Supplementary note: sequence variants of a helical minibinder against a bacterial peptidase M4 C-terminal domain-containing protein

The target is a peptidase M4 C-terminal domain-containing protein from Bacteria, and the sequence shown may be one domain of it.

Target sequence: MNRGALKGPFFYGRRKPLPRNGGVHTNSGIVNKAAYLLSQGGTHYGVSVTGIGRDKMGNIFYRALAYYLTPTANFSQLRAACVQAAADLYGSTSQEVNAVKQAFNAVGVY

Starting binder, a minibinder of 67 residues: MSLKDIAILMVALTMAGKDELAEKFDKYAAGELSDEEAEEFKEQFRAVVERTGNPAVQEAFDRLVNQ

A model of the two together, with the target as the first chain:
């Protein structure tokens, strides 16, 4: 884990206490990585995600945003909404539902 | 800016295949772009928003650039 002089978010159990100006852990960055991994696949922090393509990623997110997400939602609620949207579209046991869970796991959202 | 708005916009960029612009969105939101870079980012993003024709995307974009 500690390969070289890495710091910050790589410490287990650590909240992200870094100053807002010095942090790269913005809400947009978390969403970007989750959407990218879901669409294109990859491994992030040791978590592998099966990519399902841009169209399915878009279908899942926009269904979640239209039907399940409120303007005050947090990240756990975004994950839950996307899981439900994927289940609606592709089935509760589908590869797509599993890929959504993997993508959010990879960005630390449970 | 709400998490919902961030997601609406990021998904629009990712669906359009604008992965580099999506990464710039992170930097824009973090205040890490120069003034010139931020204006270029907004122009490129506006073009994506206009091509989508989606009012929800347009409204989220307007909130982003008017912060």
């Amino acid at each position: 884990m500690n390969r070289g002089a890495l710091k910050g978010p790589f410490f287990y159990g650590r909240r992200k206490p870094l100053p807002r100006n010095g942090g790269v852990h913005t809400n947009s960055g978390i969403v970007n990585k989750a959407a990218y991994l879901l669409s294109q696949g990859g491994t992030h922090y040791g978590v592998s995600v099966t990519g399902i393509g841009r169209d399915k990623m878009g279908n899942i997110f926009y269904r979640a945003l239209a039907y399940y997400l409120t303007p005050t939602a947090n990240f756990s609620q975004l994950r839950a909404a996307c899981v439900q949207a994927a289940a609606d579209l592709y089935g509760s046991t589908s590869q797509e539902v599993n890929a959504v869970k993997q993508a959010f796991n990879a960005v630390g959202v449970y | 800016m709400s998490l919902k708005d961030i997601a609406i916009l990021m998904v629009a960029l990712t669906m359009a295949g604008k992965d580099e612009l999506a990464e710039k969105f992170d930097k824009y939101a973090a205040g890490e772009l120069s003034d010139e870079e931020a204006e270029e980012f907004k122009e490129q993003f506006r073009a994506v928003v206009e091509r989508t024709g989606n009012p929800a995307v347009q409204e989220a974009f307007d909130r982003l650039v008017n912060q």

Every structure and every effect on binding described here was inferred by computation, and none was observed in an experiment.

The first variant carried two swaps in the binder, M15F on helix 1 and A30G on helix 2. It was predicted to be a weaker binder than the working design, which at this point was the starting sequence, and it was not carried forward. Binder M15 had lain against G58 and Y62 of the target. F15 left both and rested on target R54 instead, while binder D19 lost its packing against target Y36. Position 30 had no lasting contact with the target before or after. The bulkier aromatic ring may have fitted less well beside G58 and Y62, but the two swaps were made together and their effects cannot be separated.

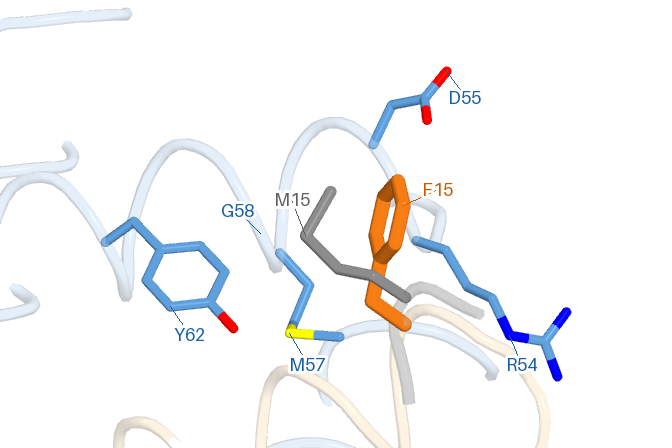
Close-up of the M15F swap, with the old side chain in gray, the new one in orange and target residues R54, D55, M57, G58 and Y62 in blue. Throughout, dashed lines are the polar contacts of just the one model drawn; the description keeps to bonds found in a majority of the models.

The next variant had a single swap, A30L, on helix 2 of the binder. Predicted binding held at the level of the working design, so the swap was not adopted. Neither the small A30 nor the larger, greasy L30 kept a lasting contact with the target. Nearby, binder F25 came to rest on target S28, and binder D26 gained a hydrogen bond to target T26, without any predicted gain overall. The flat result probably reflects how little position 30 takes part in the interface.

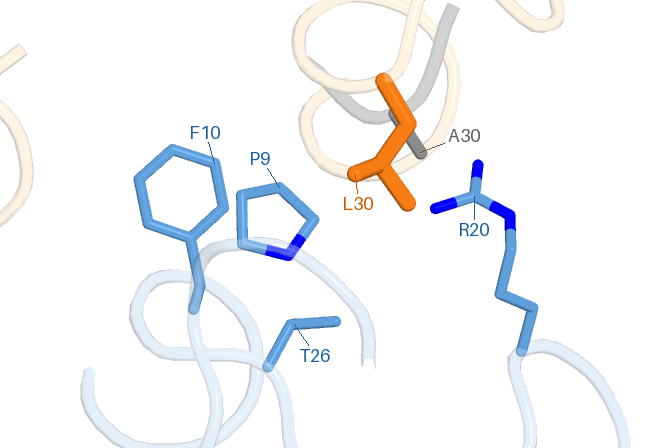
Close-up of the A30L swap, with the old binder laid onto the new pose and target residues P9, F10, R20 and T26 drawn.

A22Q, also on helix 2, was then tried alone. This variant probably binds less strongly than the working design, according to the prediction, and it was set aside. A22 had only grazed target N32, whereas the longer, polar Q22 formed a hydrogen bond to it, and binder F25 gained packing on target S28. Against this, the backbone hydrogen bonds from binder I8 to target Y62 and from binder T14 to target R54 disappeared, as did the packing of binder D19 on target Y36. The new hydrogen bond was probably outweighed by these losses.

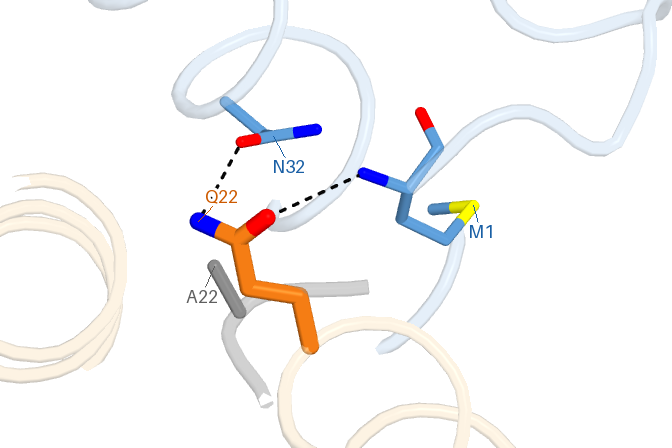
Close-up of the A22Q swap, with target residues M1 and N32 drawn.

Three swaps on helix 1 followed in one variant: A7M, V11E and A12G. Set against the working design, its predicted binding was found to be far inferior, and the working design stayed as it was. Before the change, binder A7 packed on target L65, binder V11 lay among target M57, F61 and Y62, and binder A12 made a backbone hydrogen bond to Y62. The model gave no reliable placement for the altered binder, so its new contacts cannot be read. One likely contributor is V11E, which would put a negative charge among largely hydrophobic target side chains, but the loss cannot be divided among the three swaps.

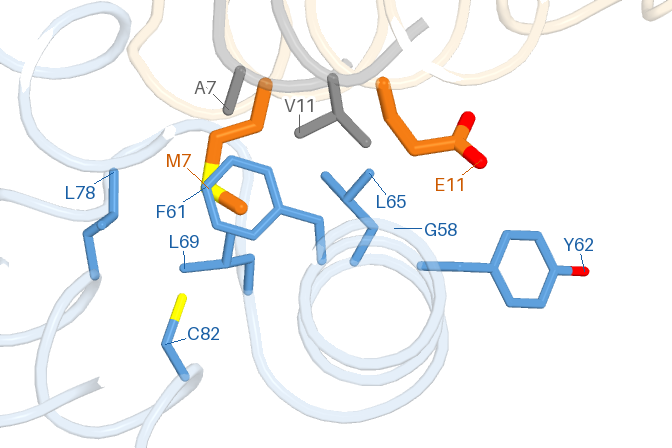
Close-up of the A7M and V11E swaps, with target residues G58, F61, Y62, L65, L69, L78 and C82 drawn.

Here S2E, M15A and D26A were examined together, the first near the start of the chain, the second on helix 1 and the third on helix 2. Predicted binding was diminished by them, and none was kept. E2 settled against target P71, which S2 had only grazed. M15 gave up its packing on target G58 and Y62, and A15 merely brushed R54 and M57. D26 had held target S28 through a hydrogen bond and packing, and had also bonded to the backbone of G29; A26 kept only slight contact with H25 and S28. Elsewhere, binder L3 lost its packing on L78 and binder I8 its backbone hydrogen bond to Y62. Alanine cannot replace the polar contacts of D26, which offers a reasonable explanation, though the other swaps could also have contributed.

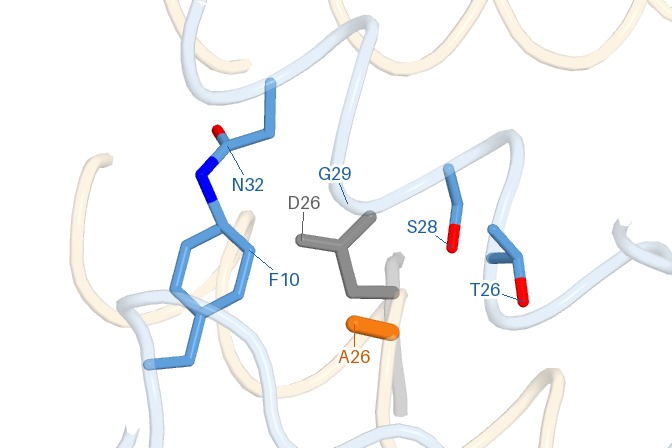
Close-up of the D26A swap, with target residues F10, T26, S28, G29 and N32 drawn.

The A7L variant changed one residue on helix 1. It was predicted to be a far weaker binder than the working design, and A7 was retained. The contacts of the residue itself grew: A7 had packed on target L65, while L7 reached both F61 and L65. Binder L3 also gained packing on N27, and binder T14 on R54. The costs lay nearby, where L3 left L78, the K4 side chain lost its hydrogen bond to the backbone of L65, and I8 lost its backbone hydrogen bond to Y62. Because this swap was made alone, the predicted loss belongs to it. Leucine suits a hydrophobic site, so its size is the more likely problem.

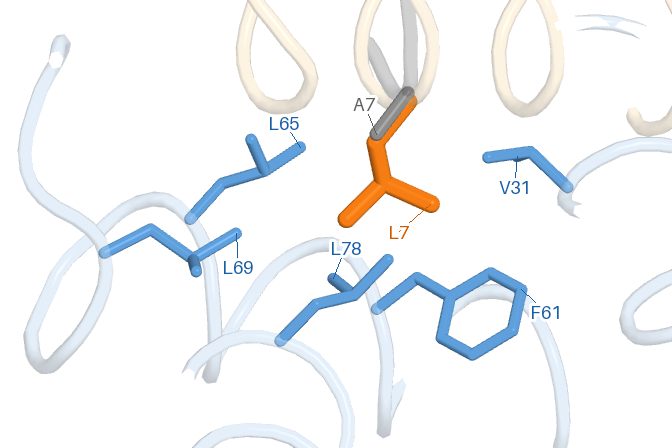
Close-up of the A7L swap, with target residues V31, F61, L65, L69 and L78 drawn.

K27R, on helix 2, exchanged one positively charged side chain for another. Predicted binding with this swap improved, and K27R was carried forward into the working design. Neither K27 nor R27 showed a lasting contact with the target, and no other contact was seen to change. The modelled interface therefore does not explain the gain.

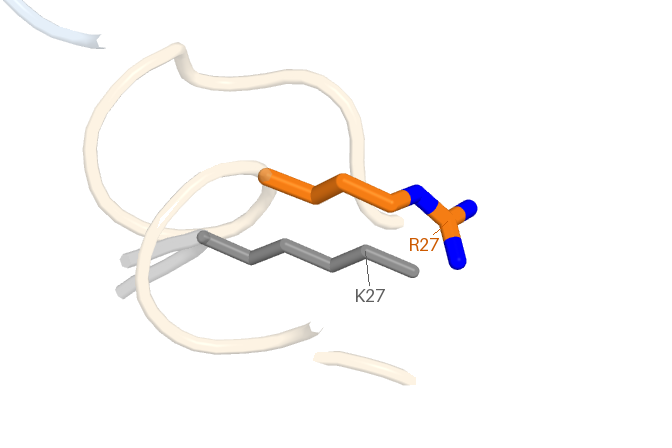
Close-up of the K27R swap, where no target residue is close enough to be drawn.

Two swaps on helix 2, D19N and E23R, were next made in the design containing R27. This variant probably binds less strongly, by prediction, and neither swap was kept. D19 had packed on target Y36 and formed a salt bridge with target R54. N19 still packed on Y36 but, being uncharged, could not form the salt bridge. Residue 23 touched target N32 only lightly both before and after, and binder T14 lost its backbone hydrogen bond to R54. Losing the charge pairing at R54 is the simplest explanation, although E23R may have played a part.

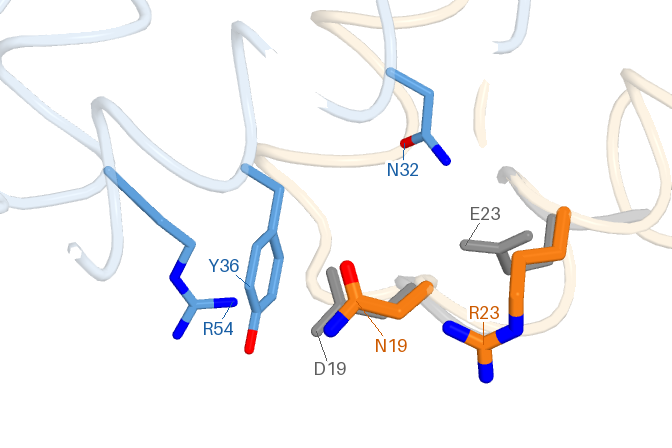
Close-up of the D19N and E23R swaps, with target residues N32, Y36 and R54 drawn.

The E23Y, D26F and V57M variant combined two swaps on helix 2 with one on helix 4. It was compared with the working design, and its predicted binding was found to be far inferior; all three swaps were dropped. E23 had grazed target N32, V57 had grazed target Y62, and D26 had made its polar contacts with S28 and the backbone of G29. No dependable pose was obtained for the variant, so the fate of those contacts is unknown. Phenylalanine cannot replace the hydrogen bonds of aspartate, which makes D26F a probable contributor, but the variant does not isolate it.

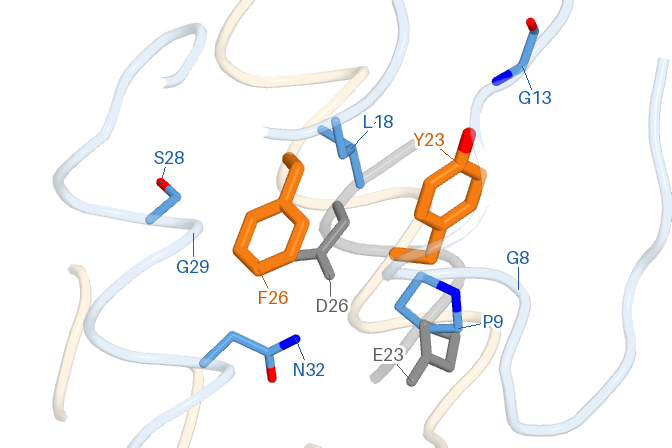
Close-up of the D26F and E23Y swaps, with target residues G8, P9, G13, L18, S28, G29 and N32 drawn.

Here E23T, on helix 2, was examined by itself. Predicted binding to the target was diminished by it, and E23 remained. Both the charged E23 and the shorter, neutral T23 touched target N32 only slightly. The one loss seen was on the same helix, where binder D26 no longer packed on target S28. The missing negative charge may underlie the weaker prediction, but the contacts give only a thin account of it.

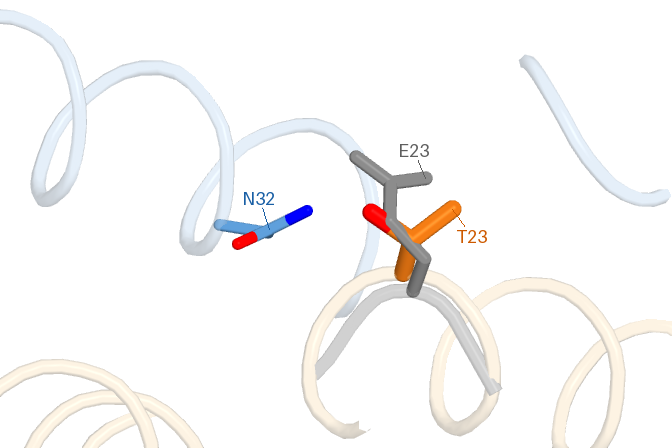
Close-up of the E23T swap, with target residue N32 drawn.

T14H and M15A, neighbors on helix 1, came next as a pair. The variant was predicted to be a stronger binder than the working design, and both swaps were carried forward. T14 had packed on target A35 and M57 and made a backbone hydrogen bond to R54. H14 kept that backbone bond, and its side chain added hydrogen bonds to both the side chain and the backbone of target N32, along with packing on A35 and Y36. M15 had lain against G58 and Y62, while A15 only brushed R54 and M57. Binder D26 gained packing on N32. Histidine is both polar and aromatic, which suits these new contacts and may account for much of the gain. Whether M15A helped, or was simply tolerated, is not resolved by this pair.

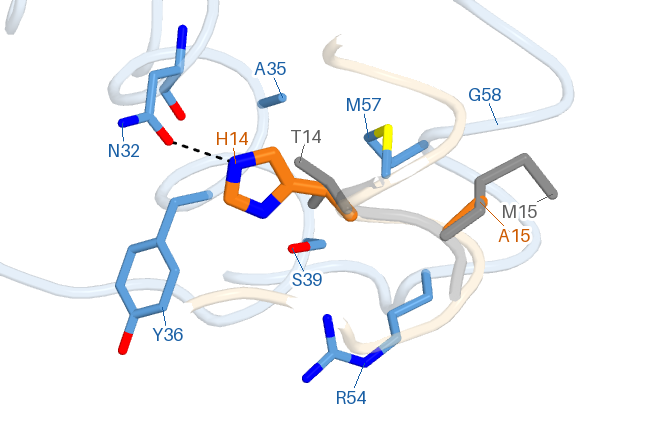
Close-up of the T14H and M15A swaps, with target residues N32, A35, Y36, S39, R54, M57 and G58 drawn.

The following variant joined V11G on helix 1 to K24Q and A29Q on helix 2. Predicted binding with these swaps improved, and all three entered the working design. V11 had packed on target M57, F61 and Y62, and G11 barely reached the first two. Residue 24 had no lasting contact before or after, whereas Q29 packed on target S28, which A29 had only grazed. The whole binder shifted on the target. In the new pose, binder K4 also packed on T70 and binder D26 gained a hydrogen bond to T26, while S2 lost P71, A7 lost L65 and A12 lost its backbone hydrogen bond to Y62. The added contacts on helix 2 may have outweighed the losses on helix 1, but no single swap can be credited.

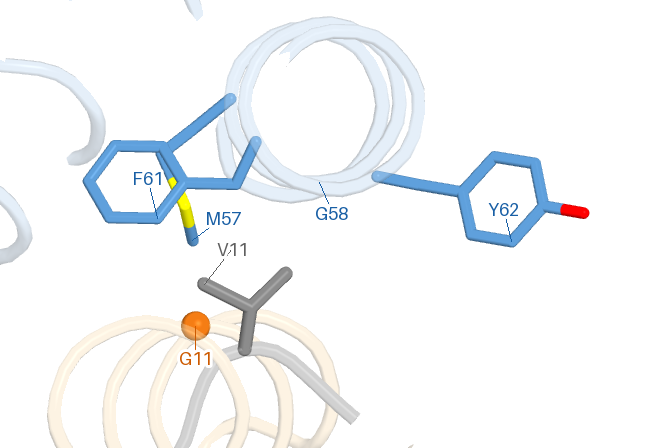
Close-up of the V11G swap, with target residues M57, G58, F61 and Y62 drawn.

A7I, D26Q and A30T were then introduced together, the first on helix 1 and the others on helix 2. This variant probably binds far less strongly, by prediction, and the working design was unchanged. After the earlier shift, A7 packed on target L78; I7 spread across V31, F61, L65 and L78. D26 had by then acquired a salt bridge with target R20, besides hydrogen bonds to T26, S28 and the backbone of G29. Q26 bonded instead to the backbone of G23 and to N32, and kept only packing on G29. Residue 30 grazed T26 in both cases. Binder L3 lost L78, and binder K4 lost its bond to the backbone of L65 and its packing on L69. Glutamine has no charge to pair with R20, a likely part of the loss, though the swaps were not separated.

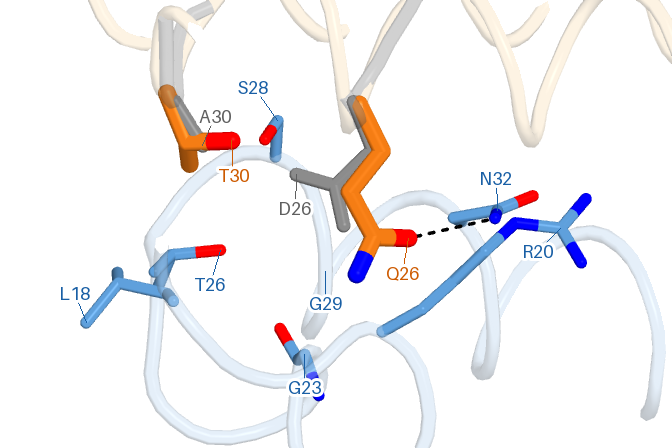
Close-up of the D26Q and A30T swaps, with the old binder laid onto the new pose and target residues L18, R20, G23, T26, S28, G29 and N32 drawn.

The A15K variant placed a long, positively charged side chain on helix 1. Set against the working design, its predicted binding was indistinguishable, and A15 was kept. A15 lightly touched target R54, M57 and G58. K15 touched the same residues and also D55 and N59, but no more firmly. Such slight contacts would be expected to add little, which agrees with the result.

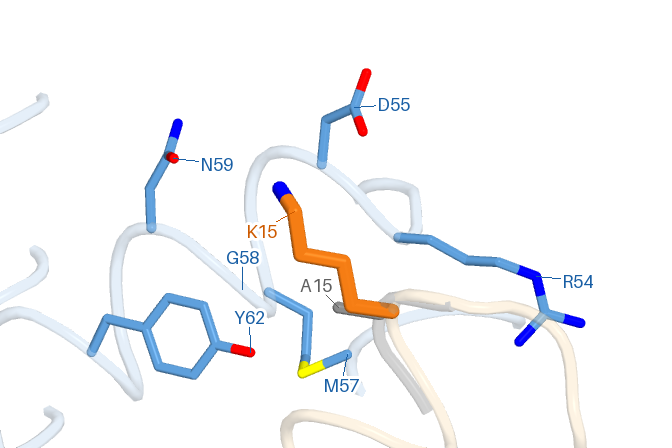
Close-up of the A15K swap, with target residues R54, D55, M57, G58, N59 and Y62 drawn.

Here E20R, on helix 2, was examined. Predicted binding was unaffected by it, and the swap was not adopted. The side chain at position 20 had no lasting contact with the target as glutamate and none as arginine, even though its charge was reversed. The position probably lies too far outside the interface for the change to matter.

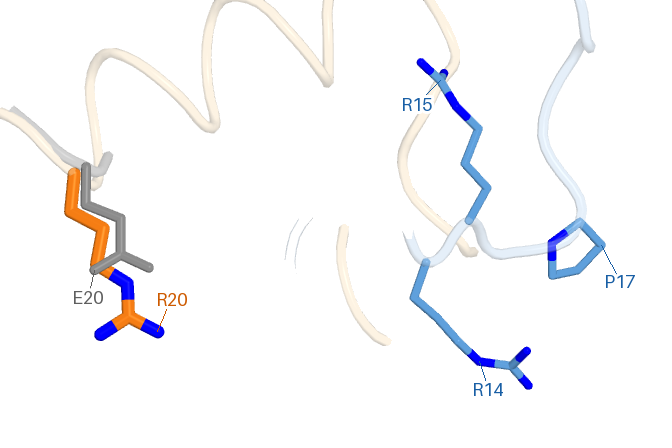
Close-up of the E20R swap, with target residues R14, R15 and P17 drawn.

The K4R and A22M variant changed one residue on each of the first two helices. It was predicted to be a far weaker binder than the working design, and neither swap was retained. R4 preserved the side-chain hydrogen bonds that K4 had made to the backbone of target L65 and L69, and it still packed on L69, T70 and P71, but its packing on L65 was gone. Residue 22 grazed target N32 as alanine and as methionine. Binder D19 lost its packing on Y36, and binder D26 exchanged its hydrogen bond to T26 for one to N32. These modest changes do not fully explain so large a drop, and the variant does not show which swap caused it.

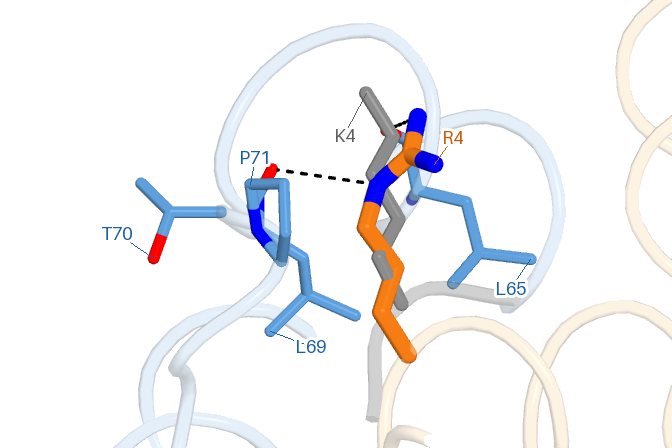
Close-up of the K4R swap, with target residues L65, L69, T70 and P71 drawn.

L3I on helix 1 was combined with A22N and E23R on helix 2. Predicted binding with these swaps worsened greatly, and the working design was left alone. L3 had packed on target N74, F75 and L78, A22 had grazed N32, and E23 had by this stage formed a hydrogen bond to N32. The altered binder had no trustworthy pose, so there are no new contacts to compare, and the loss cannot be assigned to any one swap.

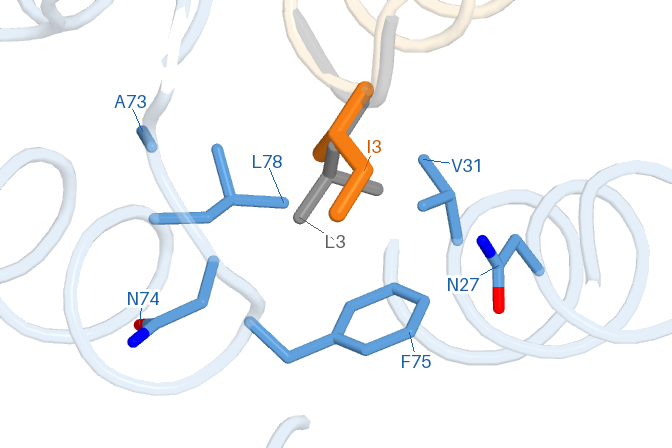
Close-up of the L3I swap, with target residues N27, V31, A73, N74, F75 and L78 drawn.

I6L and A15N, both on helix 1, were tested as a pair. The variant probably binds as strongly as the working design, by prediction, and so it did not replace it. L6 packed on target N27, S28 and V31 just as I6 had, which is unsurprising for two hydrophobic side chains of similar size. N15 packed on G58, where A15 had made only light contact. Binder D26 gained a hydrogen bond to N32 and packing on it, but gave up its hydrogen bond to T26. The small gains and losses appear to have balanced.

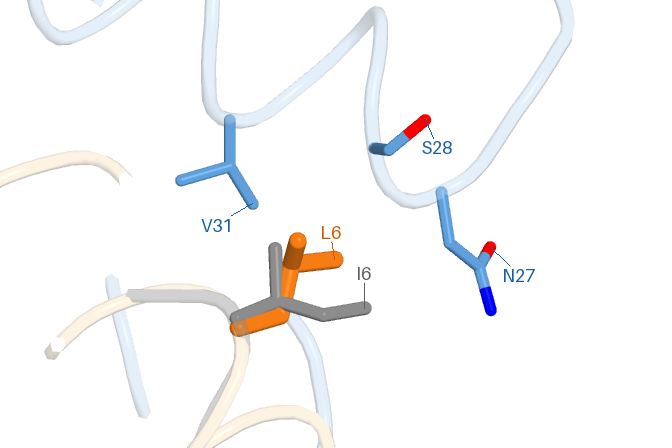
Close-up of the I6L swap, with target residues N27, S28 and V31 drawn.

The best design overall was therefore the one reached with V11G, K24Q and A29Q, which also carries K27R, T14H and M15A. It was predicted to bind far better than the starting sequence, and its modelled interface is a confident one.

Final binder: MSLKDIAILMGALHAAGKDELAEQFDRYQAGELSDEEAEEFKEQFRAVVERTGNPAVQEAFDRLVNQ

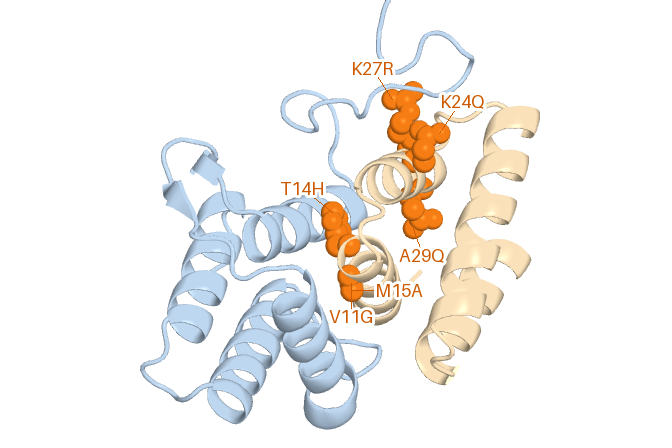
The whole final complex, with the target in pale blue, the binder in pale orange and the side chains that differ from the start shown as orange spheres.

Taken together, the predictions favor a binder that lays helix 1 along a largely hydrophobic surface of the target and uses helix 2 mainly for polar and charged contacts. On helix 1, L3 covers target N74, F75 and L78, and I6 covers N27, S28 and V31. Position 6 accepted leucine in place of isoleucine, so a medium-sized hydrophobic side chain seems to be what it needs. M10, which was never changed, packs on S28, V31 and N32. K4 reaches the backbone of L65 and L69, and its only replacement, arginine, came with a large predicted loss in company with A22M.

Position 7 calls for a small residue. Leucine alone brought a large predicted loss, and methionine and isoleucine appeared in variants that fared equally badly. Extra hydrophobic contact is therefore a poor guide here. Position 14 favors histidine, which joins N32, A35, Y36 and M57 of the target, although it was tested only alongside M15A. Position 15 tolerates alanine, lysine and, together with I6L, asparagine; phenylalanine appeared only in a weaker pair. At position 11, glycine was accepted within a favorable set, while glutamate appeared in a very unfavorable one.

On helix 2, the predictions favor keeping negative charge at D19, facing target R54, and at D26, facing target R20 and the polar residues T26, S28 and G29. Every replacement at these two positions accompanied a predicted loss, though always with other swaps. E23 is also best kept, since threonine alone weakened the prediction. Alanine is preferred at position 22, where glutamine alone was worse despite its new hydrogen bond. Arginine at 27 was favored on its own for reasons the contacts do not show, and in the final pose it even sits near the like-charged R20. Glutamine at 29 came with a favorable set and touches S28. Positions 20 and 30 offered no gain from the single swaps tried. The main things to avoid are larger side chains at positions 7 and 22 and the loss of the acidic side chains that face the target's arginines.